# Reading an antibody interface on a Pseudomonas ATPase

A glutamate in a loop marks this site on a Pseudomonas ATPase, with several other acidic residues and a patch of hydrophobic side chains nearby. Our binder is an antibody Fv.

Target sequence: MRNFTVQYLFNGELRSHLFELKQEQLPVHEAALHLLELHFGDAENGLIMPPADASPEEIVQQAEVVGLTQIKVLD

Starting design: VH: EVQLVESGAEVKKPGASVKVSCKASGYTFTKYDMHWVRQAPGQRLEWMGWIIVSEGVTKYSQKFQDRVTITRDTSASTAYMELSSLRSEDTAIYYCARPLPYDRRGGSRSRHAALLYWGQGTLVTVSS VL: QSALTQPASVSGSPGQSITISCTGTSSDIGGKGGVSWFQQHPGKAPKLMLYDFSKRPSGVSSRFSGSKSGNTASLTISGLQAEDEADYYCSSVDSNLNIVFGGGTKLTVL

In silico complex, binder last:
Amino acid sequence: MRNFTVQYLFNGELRSHLFELKQEQLPVHEAALHLLELHFGDAENGLIMPPADASPEEIVQQAEVVGLTQIKVLD
Amino acid sequence: EVQLVESGAEVKKPGASVKVSCKASGYTFTKYDMHWVRQAPGQRLEWMGWIIVSEGVTKYSQKFQDRVTITRDTSASTAYMELSSLRSEDTAIYYCARPLPYDRRGGSRSRHAALLYWGQGTLVTVSS
Amino acid sequence: QSALTQPASVSGSPGQSITISCTGTSSDIGGKGGVSWFQQHPGKAPKLMLYDFSKRPSGVSSRFSGSKSGNTASLTISGLQAEDEADYYCSSVDSNLNIVFGGGTKLTVL
Repeated sequence: MRNFTVQYLFNGELRSHLFELKQEQLPVHEAALHLLELHFGDAENGLIMPPADASPEEIVQQAEVVGLTQIKVLD
Repeated sequence: EVQLVESGAEVKKPGASVKVSCKASGYTFTKYDMHWVRQAPGQRLEWMGWIIVSEGVTKYSQKFQDRVTITRDTSASTAYMELSSLRSEDTAIYYCARPLPYDRRGGSRSRHAALLYWGQGTLVTVSS
Repeated sequence: QSALTQPASVSGSPGQSITISCTGTSSDIGGKGGVSWFQQHPGKAPKLMLYDFSKRPSGVSSRFSGSKSGNTASLTISGLQAEDEADYYCSSVDSNLNIVFGGGTKLTVL
């Protein structure tokens, strides 16, 4: 398990969250996916979650549309 | 039984605003987003925007983003659409619509908002 | 706003099959935008007939089927019946998460 601190804006408000994950690195698009699950995981709408085969760019874009922006993974 | 019941018809003058309500019942209101779609007489369906009910996050179509405000009151299970600076071209039926449940395990490979439940529509007439 | 292209009208006789096309771009149907089809009778709200190109919600007849090829989705109605006479709209979702509709197709049953 490794800790990753993710800093981001949610609707323009600065937020930070600690993820404990079994991986060596956390790319920004995977952080975006974790944030989508954190904020909207209970939602029943295909527009919130990206398609199963979404590219890294598509995942980040979808997060931005729902108000998750400036996503940074801090070392 | 899922139902979306909209407020009654409105007659407005150019330059006014209108606020249409959409009362939801038969499901957990905060679990689904709500969409607003309008249809002018003889015209196509036109998407105006949506709201993620739990968080209040909205997205508006570029055409309407300067004039539309979508809100909700979770304690009343009611969504609202307000359109300002009304013009005669805004004469239309305004619908609220809720999507079909999203099944992530069903292997969806596409973005979709399968609008399954619709309100009865609210006629807004803008005339001098 | 982007729009999807549909024929203005189609017609068919009872018992026949008809197909309505819906053509978009690489930013919607040609990309990862799914397609929904709606039936609308005069004075009524739209009814969802198909979603994600070909999936039917509960209660929709298997006479309604759908397919996709490239930038084009199709709705096929087999065993055409008088009550199928309506306006039909397709919709998709573009890469900016806007819902886009087609212009509608009037189906006449002769």

Binder residues carry HC for the heavy chain or LC for the light chain, and residues without a prefix belong to the target. Numbering is sequential along each chain, not an antibody scheme. Every structure and outcome here is computed, with the predicted interface as the basis for judgment, and nothing is measured. Each step modifies the working design, meaning the best one so far.

## Step 1. HC A113E

Carrying HC A113E, the binder is predicted to attach less firmly. HC Ala113, in CDR-H3, rests against Leu47, whereas the glutamate variant cannot be placed reliably on the target. A larger, charged side chain probably suits this hydrophobic neighbor poorly. Alanine stays.

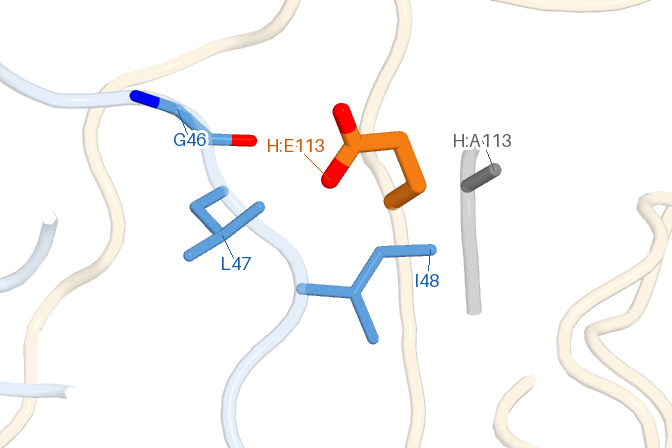
HC A113E beside Gly46, Leu47 and Ile48, with the old side chain gray, the new one orange and the target blue. Here and below, any dashes link polar atoms that lie close in one sampled model; the discussion ignores those that don't recur across predictions.

## Step 2. LC N96R

In the event of LC N96R, predicted affinity stays about where it is. LC Asn96, in CDR-L3, hydrogen-bonds to Gln61, while arginine only grazes Gln61 and Val65. That bond therefore seems dispensable, but the replacement brings no advantage and is not kept.

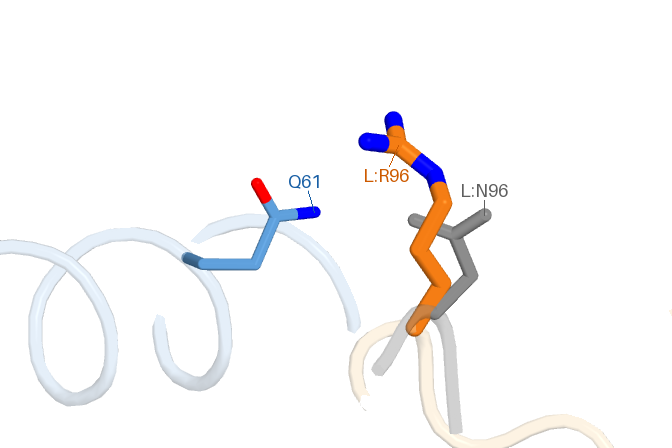
LC N96R near Gln61.

## Step 3. HC E55M

The HC E55M variant is set against the working design, and its modelled binding is inferior. HC Glu55, in CDR-H2, lies against Phe10 and Phe40. Methionine might seem a natural partner for aromatic rings, yet the variant has no dependable binding position. The contacts do not explain why, and glutamate remains.

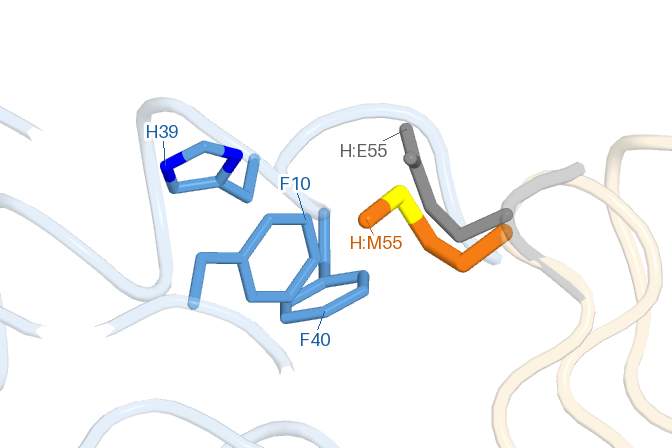
HC E55M, laid onto the earlier design's pose, with Phe10, His39 and Phe40.

## Step 4. HC S108D

With HC S108D, computed binding comes out weaker. HC Ser108, in CDR-H3, makes a backbone-to-backbone hydrogen bond with Ala52, and the variant's placement is uncertain. Aspartate has the same backbone groups, so the trouble may be its negative charge near an acidic target. We keep serine.

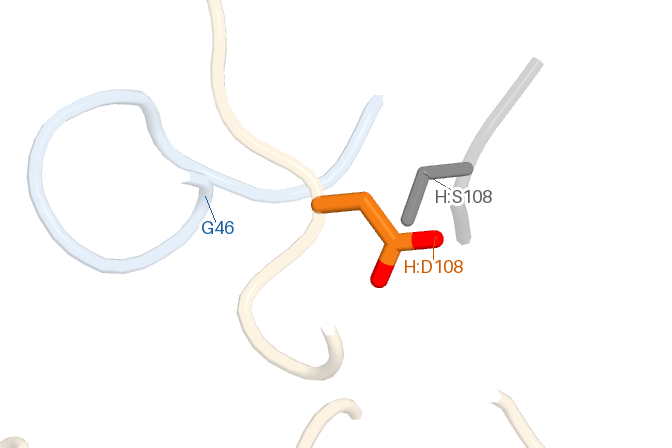
HC S108D, laid onto the earlier design's pose, with Gly46.

## Step 5. HC D33V

Carrying HC D33V, the binder is expected to attach more firmly. Both side chains at this CDR-H1 position pack against Asn45, but valine does so without a charge, plausibly an advantage so close to Glu44.

The surroundings also adjust. HC Tyr32 gains a hydrogen bond to Glu44, HC Arg109 gains a salt bridge with Asp53, and HC Trp50 trades Ile48 for Val65. HC Lys31 loses its salt bridge with Glu44, and HC Ala113 leaves Leu47. This variant becomes the working design.

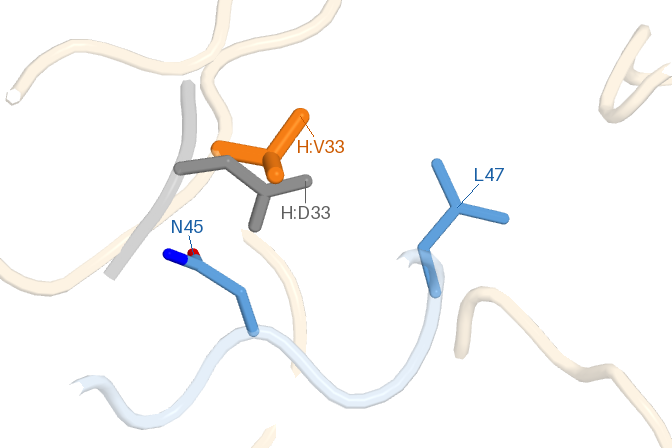
HC D33V beside Asn45 and Leu47.

## Step 6. HC Y32L/P101L/G107D

In the event of HC Y32L/P101L/G107D, affinity is predicted to hold roughly steady. HC Leu32 still packs against Glu44 but lacks the tyrosine's hydrogen bond. HC Leu101 meets Ala43, where proline only brushed Glu44, and HC position 107 remains at the fringe of Ala52.

Elsewhere, new contacts form with Phe10, Gly46 and Leu47, while contacts with Gly41 and Val65 disappear. Gains and losses may cancel, and none of these replacements goes forward.

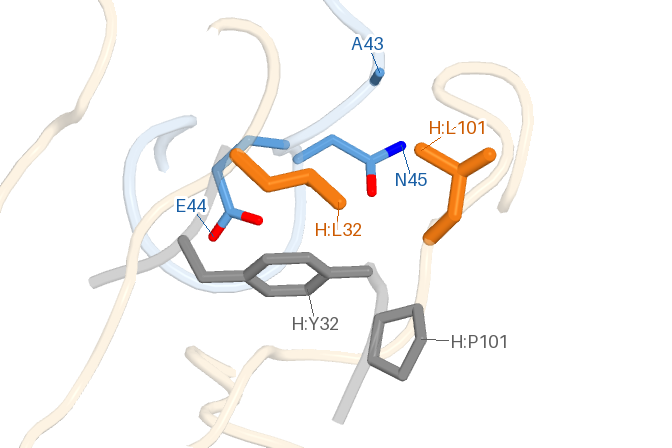
HC Y32L/P101L with Ala43, Glu44 and Asn45.

## Step 7. HC K31H/G107L and LC L97F

The variant with HC K31H/G107L and LC L97F is compared with the working design, and its predicted binding is far inferior. Beforehand, HC Lys31 bonds to Glu44 through the backbone, HC Gly107 hardly reaches Ala52, and LC Leu97 nestles against Gln62 and Val65. Afterward, no trustworthy complex emerges. Phenylalanine may crowd the target helix, but we cannot single out one replacement. All are dropped.

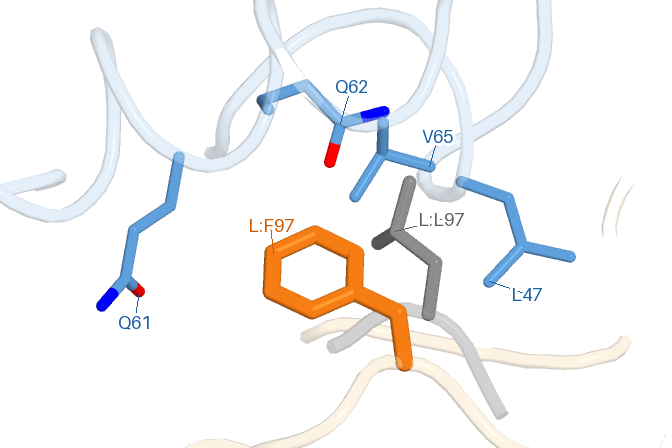
LC L97F among Leu47, Gln61, Gln62 and Val65.

## Step 8. HC W50E/V57A/R109K

With HC W50E/V57A/R109K, modelled binding comes out much weaker. In the working design, HC Trp50 covers Leu47 and Val65, HC Val57 meets Val66, and HC Arg109 pairs with Asp53. The variant finds no convincing orientation. Removing hydrophobic surface and adding a charge at this patch is a likely cause, although the individual effects are unknown. The working design stands.

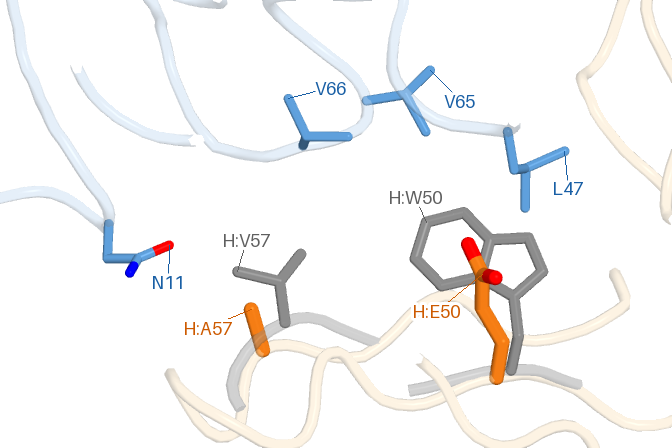
HC W50E/V57A, laid onto the earlier design's pose, with Asn11, Leu47, Val65 and Val66.

## Step 9. HC R109S and LC S95N/N96L

Carrying HC R109S and LC S95N/N96L, the binder is predicted to hold the target more firmly. HC Ser109 gives up the salt bridge with Asp53 and only skims Pro51, Ala52 and Asp53. LC Asn95, like the serine before it, scarcely touches Gln61. LC Leu96 packs against Gln61 in place of the asparagine's hydrogen bond.

Exposed polar bonds compete with water and are often worth little, which may be why these can be spared. The credit belongs to the set as a whole, and all three replacements enter the working design.

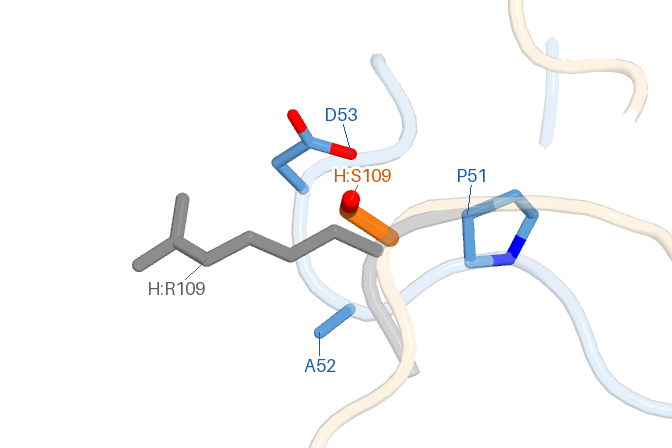
HC R109S near Pro51, Ala52 and Asp53.

## Step 10. HC Y102R

In the event of HC Y102R, predicted affinity rises sharply. HC Tyr102, in CDR-H3, lies along Glu44, Asn45, Gly46 and Met49 and shares a backbone hydrogen bond with Glu44. Arginine preserves all of this and adds a hydrogen bond to the backbone of Gly41. HC Arg104 also gains one to the backbone of Ala43.

Arginine appears to do two jobs: its long stem packs, while its positive tip donates to a backbone carbonyl in an acidic loop. We carry it forward.

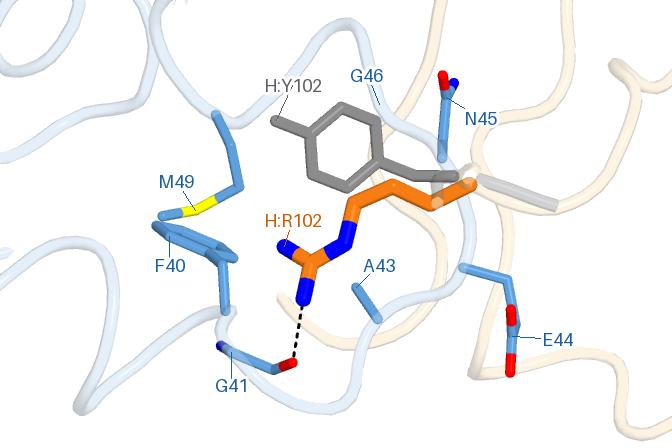
HC Y102R with Phe40, Gly41, Ala43, Glu44, Asn45, Gly46 and Met49.

## Step 11. HC I52L

The HC I52L variant is set against the working design, and its computed binding is far poorer. HC Ile52, in CDR-H2, touches Phe40, Ile48 and Val66. Leucine keeps the first two but misses Val66, and HC Pro101 loses its packing against Glu44. The two side chains are isomers that branch at different carbons, so shape probably matters here. Isoleucine stays.

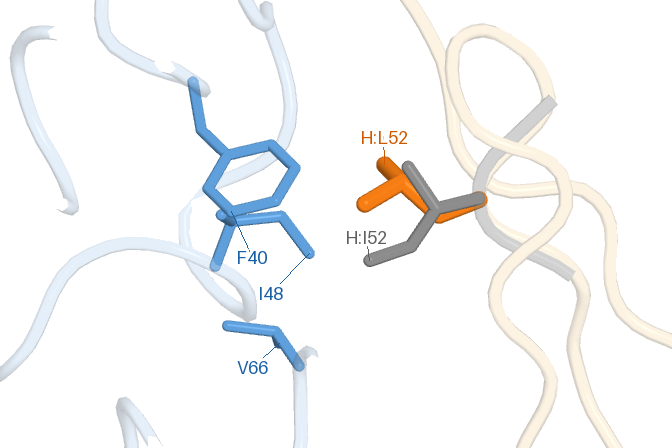
HC I52L among Phe40, Ile48 and Val66.

## Step 12. LC N95F

With LC N95F, predicted binding comes out about equal to that of the working design. Asparagine and phenylalanine alike make only glancing contact with Gln61. The ring seems to find no additional surface to cover, and we retain asparagine.

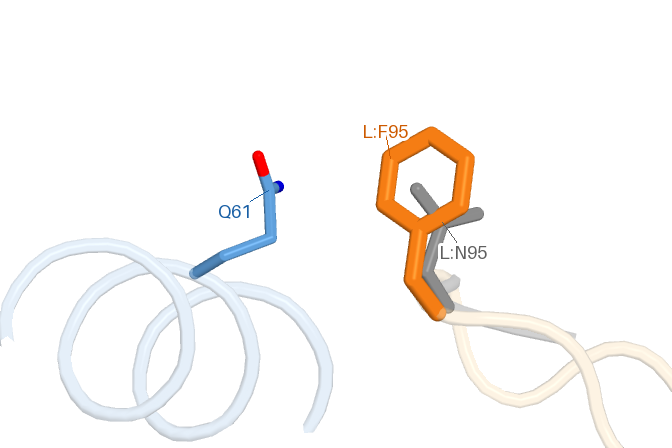
LC N95F near Gln61.

## Step 13. HC P99R

Carrying HC P99R, the binder is expected to attach far less firmly. HC Pro99, at the base of CDR-H3, packs against Asn45, whereas arginine meets Gly46 instead. Packing is also lost between HC Val33 and Ile48, HC Pro101 and Glu44, and HC Arg102 and Met49. Exchanging a compact, rigid residue for a long one probably unsettles the surrounding fit, even though positive charge suits the target overall. Proline remains.

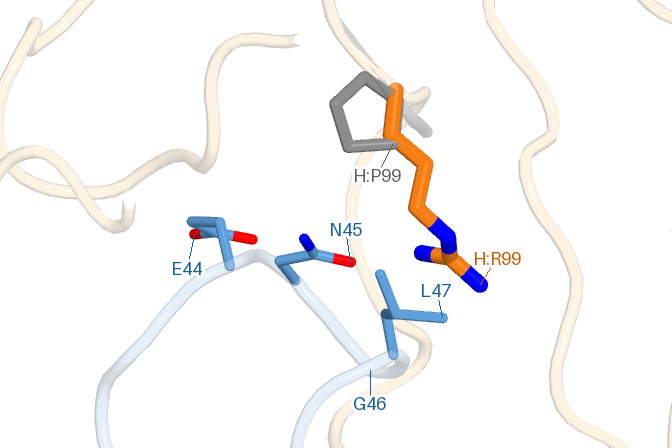
HC P99R beside Glu44, Asn45, Gly46 and Leu47.

## Step 14. LC L97D

In the event of LC L97D, predicted affinity falls steeply. LC Leu97 now contacts Leu47, Gln62 and Val65, but with aspartate the complex cannot be modelled with confidence. A short, charged side chain would cover this largely hydrophobic spot poorly and be costly to strip of water. Leucine is kept.

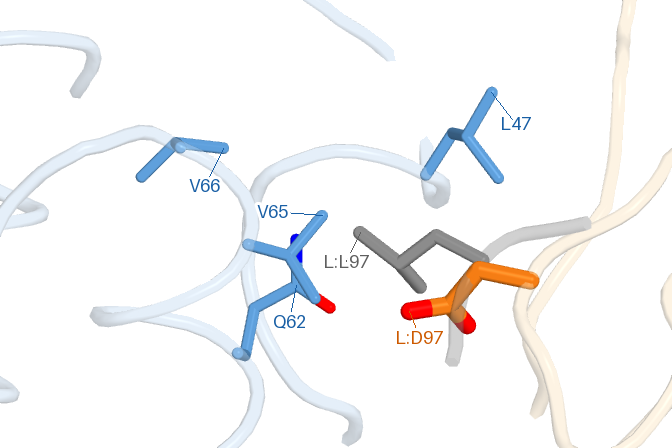
LC L97D among Leu47, Gln62, Val65 and Val66.

## Step 15. HC I52V

The HC I52V variant is compared with the working design, and its modelled binding is inferior. Valine retains Phe40 and Ile48 but, like leucine, loses Val66. HC Trp50 shifts from Val65 to Ile48, and HC Arg111 gains a hydrogen bond to Gln62. Valine branches as isoleucine does, which may explain why it costs less than leucine, but it seems too short to span the patch. We keep isoleucine.

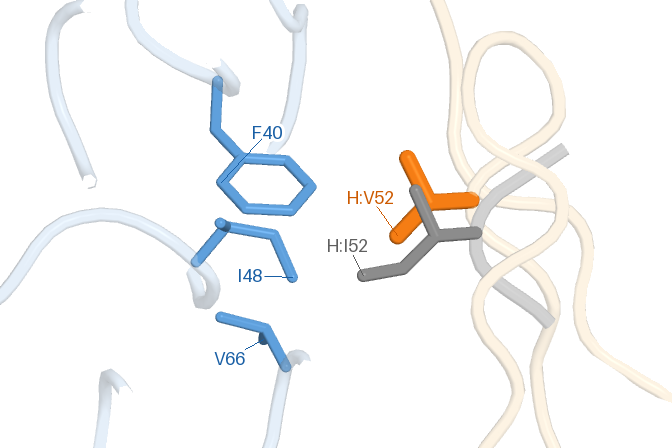
HC I52V among Phe40, Ile48 and Val66.

## The resulting design and the target's preferences

The best design is the one reached in step 10, carrying HC D33V/Y102R/R109S and LC S95N/N96L. It is predicted to bind far better than the starting antibody, with a confidently modelled interface.

Final design: VH: EVQLVESGAEVKKPGASVKVSCKASGYTFTKYVMHWVRQAPGQRLEWMGWIIVSEGVTKYSQKFQDRVTITRDTSASTAYMELSSLRSEDTAIYYCARPLPRDRRGGSSSRHAALLYWGQGTLVTVSS VL: QSALTQPASVSGSPGQSITISCTGTSSDIGGKGGVSWFQQHPGKAPKLMLYDFSKRPSGVSSRFSGSKSGNTASLTISGLQAEDEADYYCSSVDNLLNIVFGGGTKLTVL

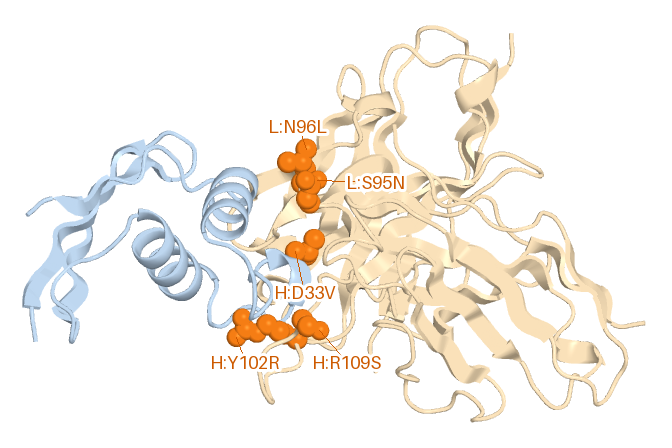
The whole final complex, with the target pale blue, the binder pale orange and side chains that differ from the start as orange spheres.

At the acidic loop around Glu44, the predictions favor side chains that pack closely and donate hydrogen bonds to the target backbone. HC Arg102 does both, supported by HC Arg104, while HC Lys31 adds a backbone bond. Beside Asn45, they favor neutral valine at HC 33 and compact proline at HC 99.

At the hydrophobic patch of Phe40, Leu47, Ile48, Val65 and Val66, they favor a precise nonpolar fit: isoleucine at HC 52 and leucine at LC 97. HC Trp50 and HC Val57 complete this surface, though neither is tested alone. Glutamate at HC 55 is preferred to methionine for reasons that remain unclear. LC positions 95 and 96, near Gln61, appear more tolerant.

The predictions argue against acidic side chains at HC 33, HC 108, HC 113 and LC 97, against arginine at HC 99, and against even conservative replacements of HC Ile52.